The target is a MOSC domain-containing protein from a Gammaproteobacteria bacterium.

Target sequence: MNTNNYVSGRLEWIGVRENQGDIKSLDSVIAIKGKGLDGDKITLKKSKKRQVTLMQKEHISVILSLAQEDDQDKINNIQYYFKRNLLISNYNIHNLKGKLFTIGEAKFLGTGDCKPCKKIENILGKKMLDAMQGMGGITAAVEQSGKIKISDKIKLDIS

Starting binder sequence: MSEFEEAVEILVKLLEAFRKGEMSEEEAKEKAREYFRNTDDGELKKIFDKVIKKIDKLAKERKQ

Modelled complex:
């Protein structure tokens, strides 16, 4: 029996990697058990624990401020540079690690930290990589397939 | 707006006010401490610590 423990979190943005490596934003997407998001081409080399990546929306402004990022075009498009799939607001997503949670019709297991890597430094520079430490988001596995869409809420699966 | 989202926004505004010279080092730190004096949220504590350290670093750079 699932409780109705909706937390205040909300899905704000969905991004998938196209064939050329560019990120495409979507209003909705199918999450596929054991694989990740439909159409996300980078998933061809994903581990079982890193099928989907989530990032905290509120961390973005902190990261930009700590990095002293003032390039307005980069700021306005920064979610495309972080290479994360899902942007979540209004709930501390660190609390989802080790837990089952639902977004829309799909269920996920939070599997660990999504640490910024050397590739992020190559794209965004060392100041940004340093600012992202501890704020790179989390990884998750898709445990039940289903559709997710912008504005979907987060439900914790307590059972 | 949640308490978490609001708190993060306040910390960012304090750091930016200091960076722009609109607020002193001491005032920015004191306002940040007043807001976070009693927080139990570990994520807010980490962000708070990072903001304070950045203010310290920038203040030292201004003295050079």
């Amino acid at each position: 029996m699932n409780t109705n423990n909706y937390v205040s979190g909300r899905l704000e943005w969905i991004g998938v990697r196209e064939n050329q490596g560019d990120i495409k934003s979507l209003d909705s997407v199918i999450a596929i058990k054991g694989k990740g998001l439909d159409g996300d081409k980078i998933t061809l080399k994903k581990s079982k624990k890193r099928q989907v990546t989530l990032m905290q929306k509120e961390h973005i402004s902190v990261i930009l401020s700590l990095a002293q990022e003032d390039d307005q075009d980069k700021i306005n498009n920064i979610q495309y540079y972080f290479k994360r799939n899902l942007l979540i607001s209004n709930y501390n997503i660190h609390n989802l690690k080790g837990k089952l949670f639902t977004i829309g019709e799909a269920k996920f297991l939070g599997t660990g930290d999504c640490k910024p890597c050397k590739k992020i430094e190559n794209i965004l520079g060392k100041k940004m990589l340093d600012a992202m430490q501890g704020m790179g988001g989390i990884t998750a596995a898709v445990e039940q397939s289903g559709k997710i869409k912008i504005s979907d809420k987060i439900k914790l699966d307590i059972s | 707006m949640s308490e978490f989202e609001e708190a993060v926004e306040i910390l960012v505004k304090l750091l930016e006010a200091f960076r722009k010279g609109e607020m002193s080092e001491e005032e920015a730190k004191e306002k940040a401490r007043e807001y976070f004096r009693n927080t139990d949220d570990g994520e807010l504590k980490k962000i708070f610590d990072k903001v304070i350290k950045k203010i310290d670093k920038l203040a030292k750079e201004r003295k050079q």

All structures and effects on binding are computed, not measured, and reflect how a structure prediction model judges the interface.

## Trial 1: K46F

Binder K46, in helix 3, has no lasting contact with the target. Provided K46F is present, the binder's hold is predicted to tighten, and this becomes the best design so far. The new ring lies against target loop residues G134 and M135, while binder L15 gains contact with target L66. Phenylalanine probably covers a nonpolar patch that lysine leaves unused.

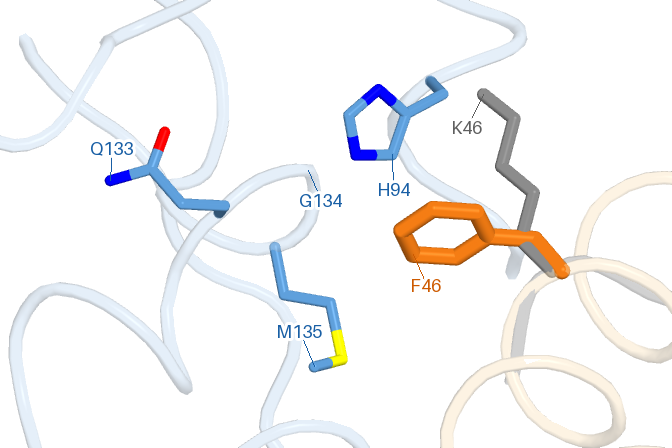
K46F near target H94, Q133, G134 and M135, with the old side chain gray, the new one orange and target residues blue. These views use one predicted model apiece and draw its polar contacts as dashes; the text counts only contacts that most of the models share.

## Trial 2: L15I+I47Q

Binder L15, in helix 1, touches target S65 and L66, and I47, in helix 3, rests against target V62. As for L15I+I47Q, the binder ends up with far worse predicted binding, and the pair is dropped. The model cannot place the binder reliably. Either the altered branching at 15 or the polar group at 47 could be responsible.

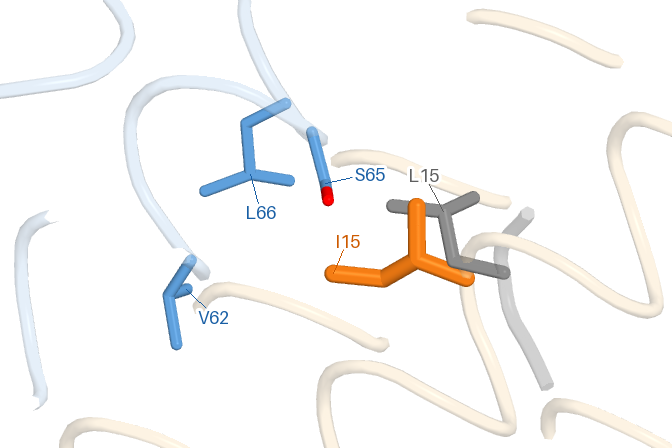
L15I beside target V62, S65 and L66.

## Trial 3: F46L

Binder F46 covers target G134 and M135. Due to F46L, the modelled interaction is undermined, so phenylalanine stays. Leucine still meets G134 but loses M135, suggesting that this patch needs the reach and breadth of a ring as well as nonpolar character.

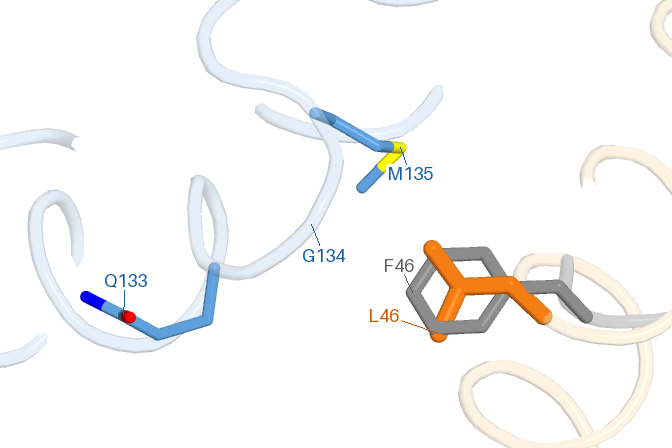
F46L beside target Q133, G134 and M135.

## Trial 4: E16Y+E43Q

Binder E16, in helix 1, hydrogen-bonds to target S65, while E43, in helix 3, bonds to target H59 and touches N92. E16Y+E43Q leaves the binder about equally potent in prediction, and neither swap is kept. Y16 makes no lasting contact, whereas Q43 retains the H59 and N92 contacts and adds a bond to target H94. Binder V12 gains target S65 and binder V8 loses target E58, so gains and losses may cancel.

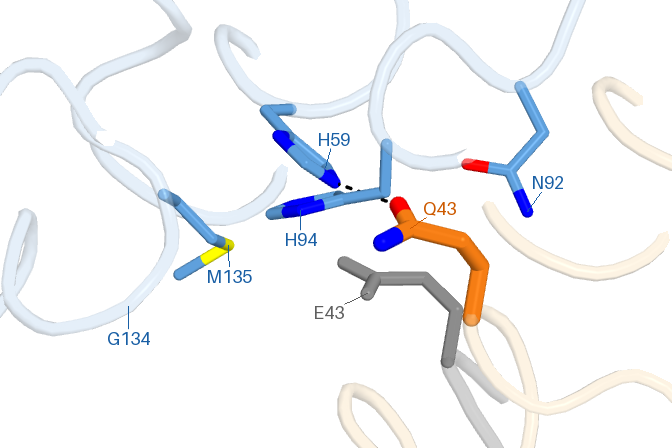
E43Q among target H59, N92, H94, G134 and M135.

## Trial 5: L15W

Binder L15 sits against S65 and L66 on a target helix. The L15W variant shows reduced predicted binding and is set aside. No dependable binding arrangement emerges, plausibly because the bulky indole does not fit between the helices.

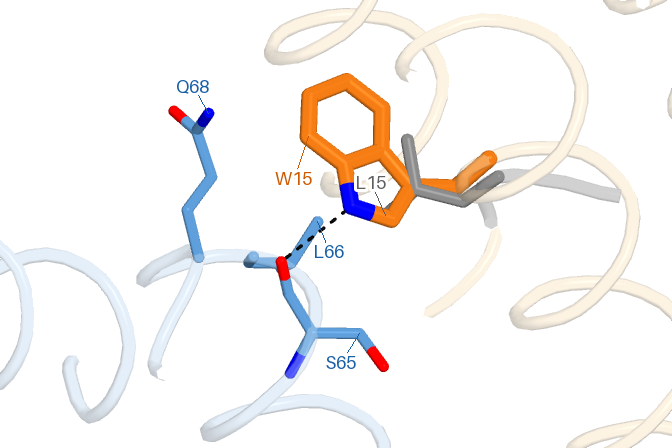
L15W beside target S65, L66 and Q68.

## Trial 6: L15N

Binder L15 again starts in contact with target S65 and L66. The computed verdict on L15N is greatly improved binding, making it the best design so far. Asparagine hydrogen-bonds to S65, although binder K54 loses its bond to target Q68. A compact amide probably suits the serine hydroxyl better than a hydrocarbon side chain can.

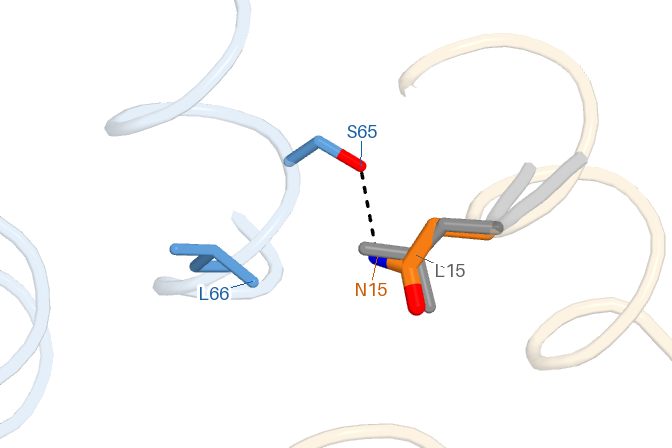
L15N beside target S65 and L66.

## Trial 7: I47Q

Binder I47 makes a nonpolar contact with target V62. With I47Q present, the binder's hold is expected to loosen sharply, and isoleucine is retained. The binder's placement becomes uncertain, probably because an amide set against valine gives up water without finding a bonding partner. This swap alone could account for the result of trial 2.

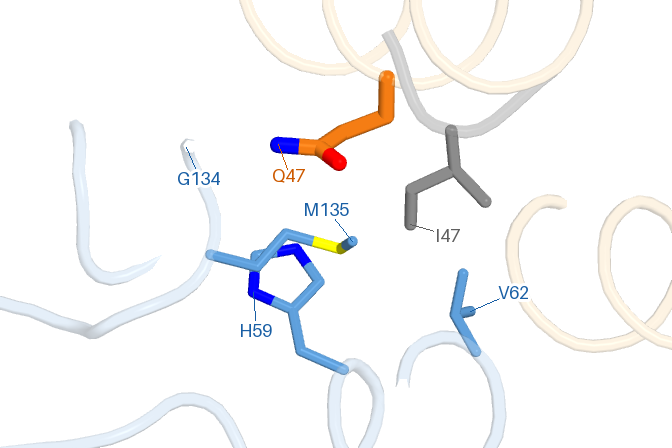
I47Q near target H59, V62, G134 and M135.

## Trial 8: E5D+V12I+K54R

In binder helix 1, E5 touches the similarly charged target E58, and V12 meets target S61 and V62. In helix 3, K54 lies along target L66 and bonds to its backbone. As for E5D+V12I+K54R, predicted binding ends up far worse, and all are discarded. No reliable complex is modelled, so the contacts cannot identify the cause. Each swap preserves chemical class, which suggests that exact size or shape matters at one or more of these sites.

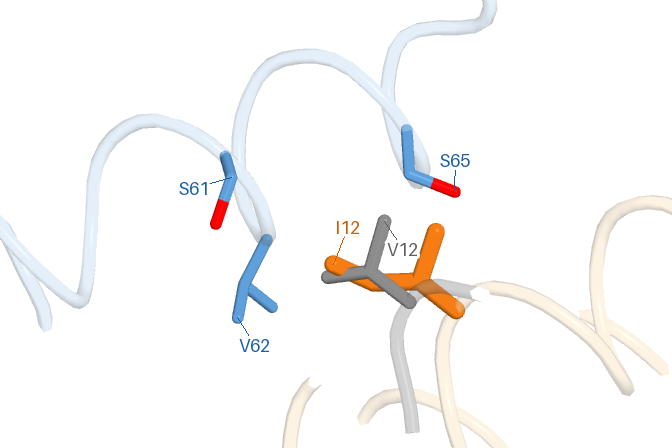
V12I beside target S61, V62 and S65.

## Trial 9: F4R+L58I

Binder F4, near the start of helix 1, now lies against target E58, and binder L58, in helix 3, only grazes target Q68. Due to F4R+L58I, the predicted interaction is reinforced, and both swaps enter the best design so far. R4 meets target N90, I58 remains marginal, and binder E43 gains a hydrogen bond to target Q56. Arginine may suit these polar, acidic surroundings better than phenylalanine, though neither swap is tested alone.

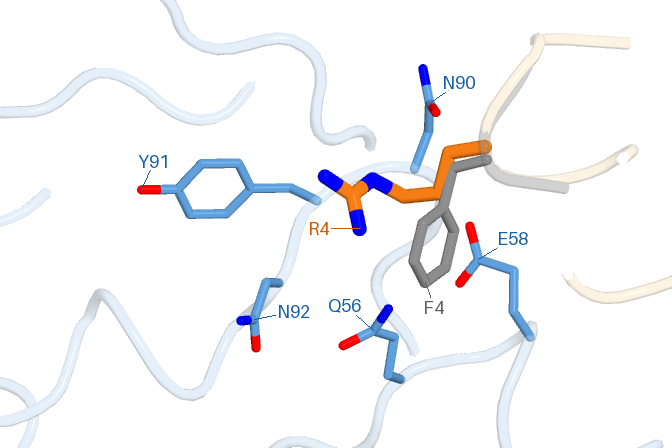
F4R among target Q56, E58, N90, Y91 and N92.

## Trial 10: E16P

Binder E16 touches and hydrogen-bonds to target S65, and lies near the like charge of target D70. E16P renders the binder far less potent in prediction and is rejected. Proline only brushes S65. Despite some new contacts elsewhere, binder N15 loses its bond to S65, V8 its contact with target E58, and E43 its bond to target Q56. Proline lacks a backbone NH and probably distorts helix 1, which would explain the wider disruption.

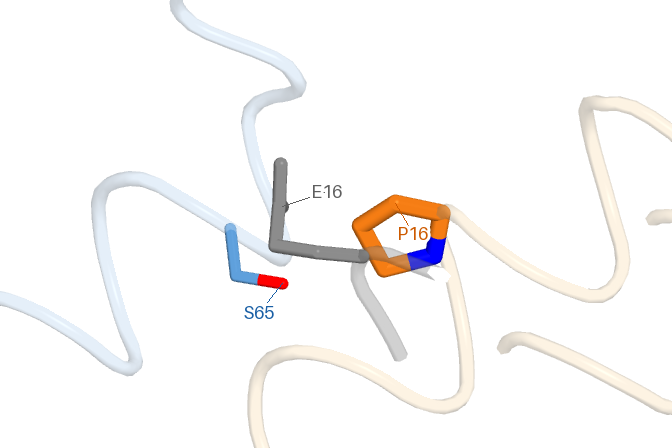
E16P beside target S65.

## Trial 11: E43Y

Binder E43 hydrogen-bonds to target Q56 and H59 and touches N92. The E43Y variant shows greatly reduced computed binding, so glutamate stays. Tyrosine touches the same residues but makes no hydrogen bonds to them. Together with the tolerance of glutamine in trial 4, this suggests that the site needs a well-placed polar group more than bulk.

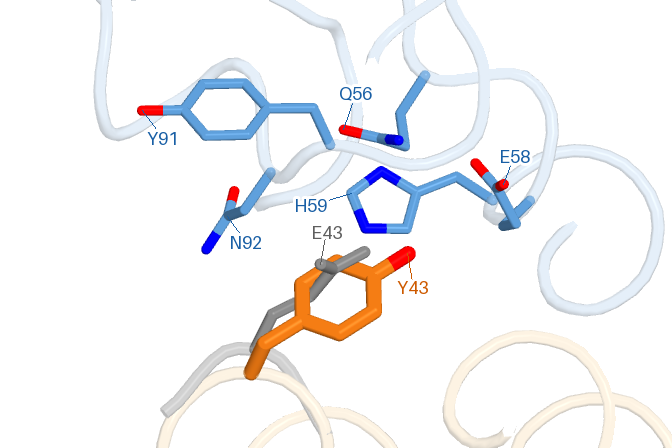
E43Y among target Q56, E58, H59, Y91 and N92.

## Trial 12: K50R+V51I

In binder helix 3, K50 touches target L66 and M135 and bonds to the Q133 backbone, while V51 has only slight contact with L66. The predicted verdict on K50R+V51I is improved binding, and the pair is carried forward. R50 gives up M135 but keeps L66 and bonds to the backbones of both D130 and Q133. I51 still only skims L66, and binder R4 gains contact with target E58. Arginine's ability to bridge backbone carbonyls is a plausible reason, but its effect is not isolated.

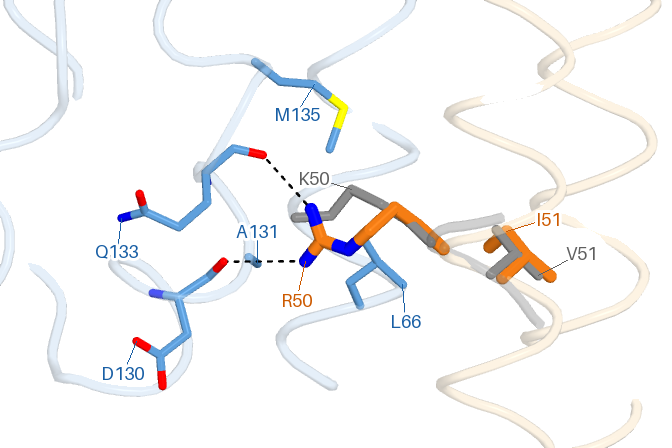
K50R+V51I near target L66, D130, A131, Q133 and M135.

## Trial 13: R4Y+R50Y

Binder R4 touches target E58 and N90, and R50 rests on target L66 while bonding to the D130 and Q133 backbones. Once R4Y+R50Y is present, the predicted hold loosens greatly, so both arginines remain. The model finds no trustworthy placement. Tyrosine has neither arginine's charge nor its flexible reach, and the loss could arise at either position.

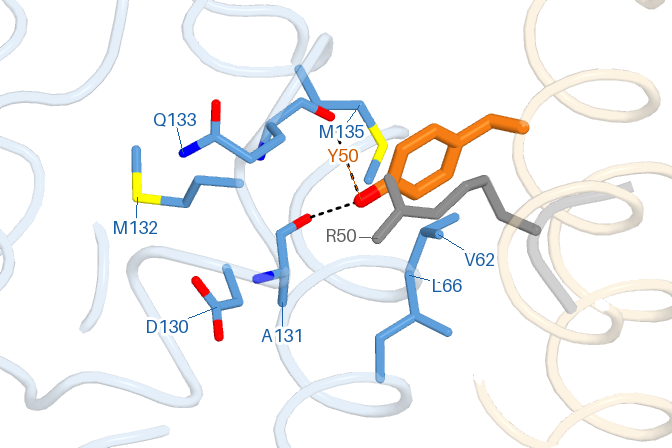
R50Y near target V62, L66 and the stretch from D130 to M135.

## Trial 14: E3A

Binder E3, in helix 1, has no persistent target contact. As for E3A, the binder is predicted to bind about as well as before, and the swap is not kept. Alanine also stays clear of the target, which likely explains the indifference, although binder R4 loses its contact with target E58.

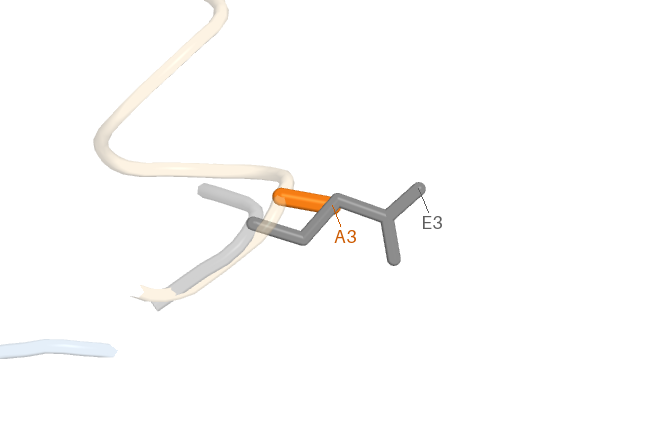
E3A, with no target residue close enough to be drawn.

## Trial 15: E16M+I47S

Binder E16 bonds to target S65 near D70, and I47 sits against target V62. Due to E16M+I47S, the modelled interaction is severely undermined, and the pair is dropped. The complex is too uncertain for contacts to be read. A small polar serine would leave V62 poorly covered, in keeping with trial 7, but E16M may also contribute.

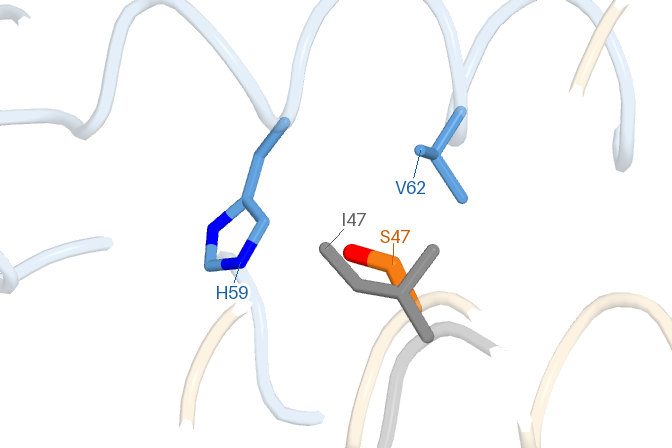
I47S beside target H59 and V62.

## Trial 16: E5N+V8I

Binder E5 touches target E58 and lies near the negative charges of both E58 and target E12. Binder V8, a helical turn away, also touches E58. E5N+V8I leaves predicted potency about equal and is not adopted. N5 hydrogen-bonds to target E58 and N90, while I8 only grazes E58 and V62. Binder S2 loses N90 and R4 loses E58, which may offset the relief of charge repulsion.

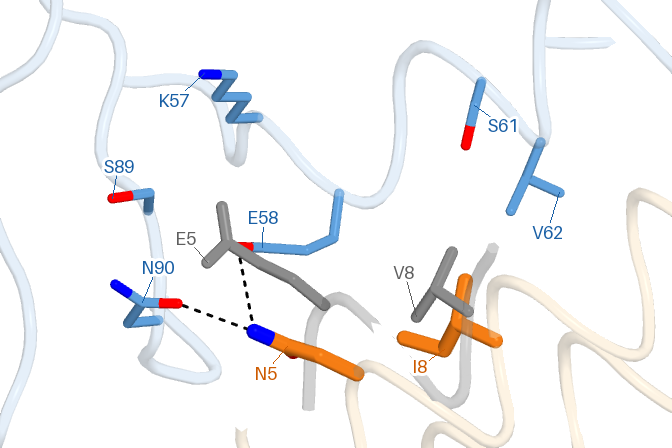
E5N+V8I near target K57, E58, S61, V62, S89 and N90.

## Trial 17: V8I+E30R

Binder V8 contacts target E58, whereas E30, in helix 2, has no regular target partner. The V8I+E30R variant shows essentially unchanged predicted binding and is set aside. I8 keeps the E58 contact and R30 gains none, so neither appears to add much. Binder S2 and R4 no longer rest against target N90 and E58, respectively, and binder E43 is no longer near the charge of E58.

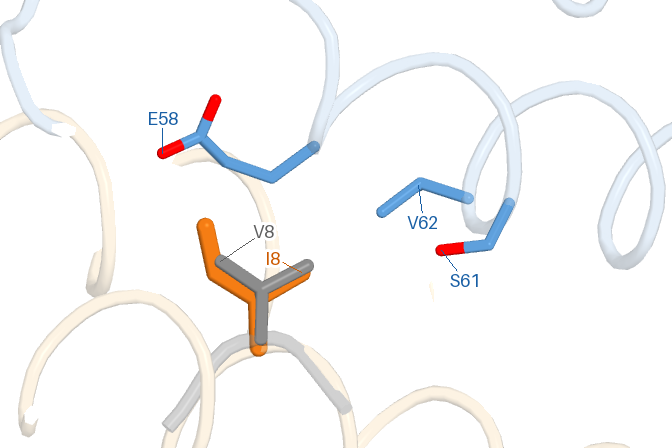
V8I beside target E58, S61 and V62.

## Trial 18: E5N+V8I+L11A

Binder E5 and V8 both touch target E58, with E5 also near target E12, while L11, in helix 1, makes no sustained target contact. The computed verdict on E5N+V8I+L11A is improved binding, and it becomes the best design so far. N5 and I8 touch E58, and N5 bonds to target N90, which binder S2 releases. Binder R4 now forms a salt bridge with E58 and meets target N92, and N15 adds a bond to the target S65 backbone.

Only L11A distinguishes this design from that of trial 16, so it makes the difference in this background. Since A11 does not touch the target either, the smaller side chain probably acts indirectly, by letting helix 1 settle differently.

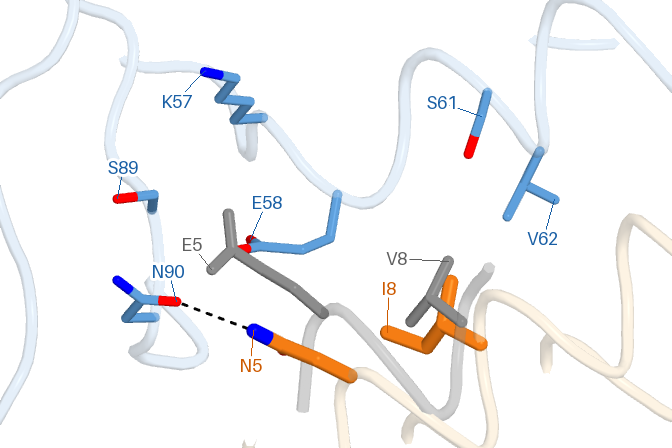
E5N+V8I near target K57, E58, S61, V62, S89 and N90.

## Trial 19: V12N+F46R

Binder V12 lies against target S61 and V62, and F46 covers target G134 and M135. With V12N+F46R, the binder's hold is predicted to loosen markedly, and neither swap is kept. N12 bonds to S61 and touches V62 and S65, but R46 makes no lasting contact. Binder E43, R50 and K54 gain hydrogen bonds, while R4 loses its salt bridge and E16 its bond to S65. Uncovering M135 is a likely cost, as in trial 3, though V12N may share the blame.

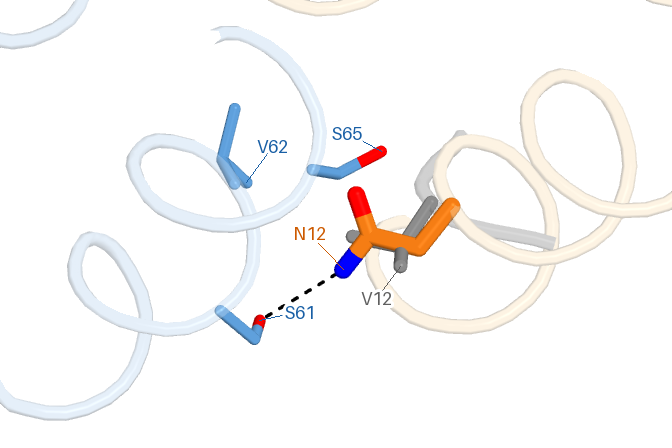
V12N beside target S61, V62 and S65.

## The final design

The best design overall comes from trial 18 and carries F4R+E5N+V8I+L11A+L15N+K46F+K50R+V51I+L58I. Its interface is modelled with confidence, and its predicted binding is far better than that of the starting design.

Final binder sequence: MSERNEAIEIAVKLNEAFRKGEMSEEEAKEKAREYFRNTDDGELKFIFDRIIKKIDKIAKERKQ

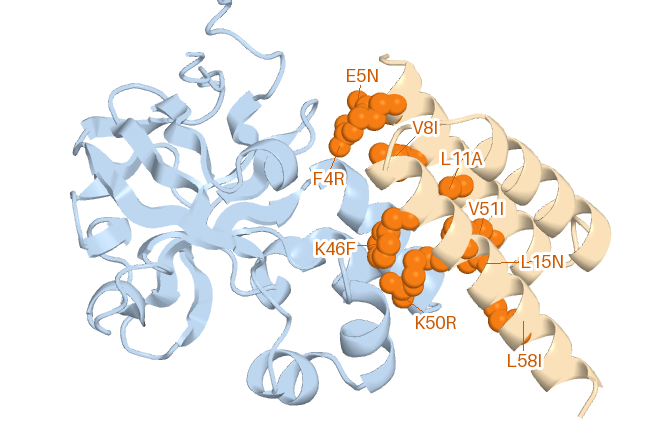
The whole final complex, with the target pale blue, the binder pale orange and side chains that differ from the start shown as orange spheres.

## What the target wants

The predictions favor binder helices 1 and 3 lying along the target helix that spans E58 to L66. The clearest preferences in the binder are nonpolar I47 against target V62, aromatic F46 over target G134 and M135, a compact amide at 15 bonding to target S65, and glutamate, or possibly glutamine, at 43 bonding to target H59.

Other favored binder residues are supported only in combination: R4 and a neutral N5 near target E58 and N90, a small residue at 11, and R50 reaching the target D130 and Q133 backbones. Binder I8, V12, E16 and K54 complete the contacts along the target helix, while R19 forms a salt bridge with target D70 and I58 meets target Q68.

The predictions argue against polar residues at binder position 47, leucine in place of the ring at 46, tryptophan at 15, tyrosine at 43 and proline at 16.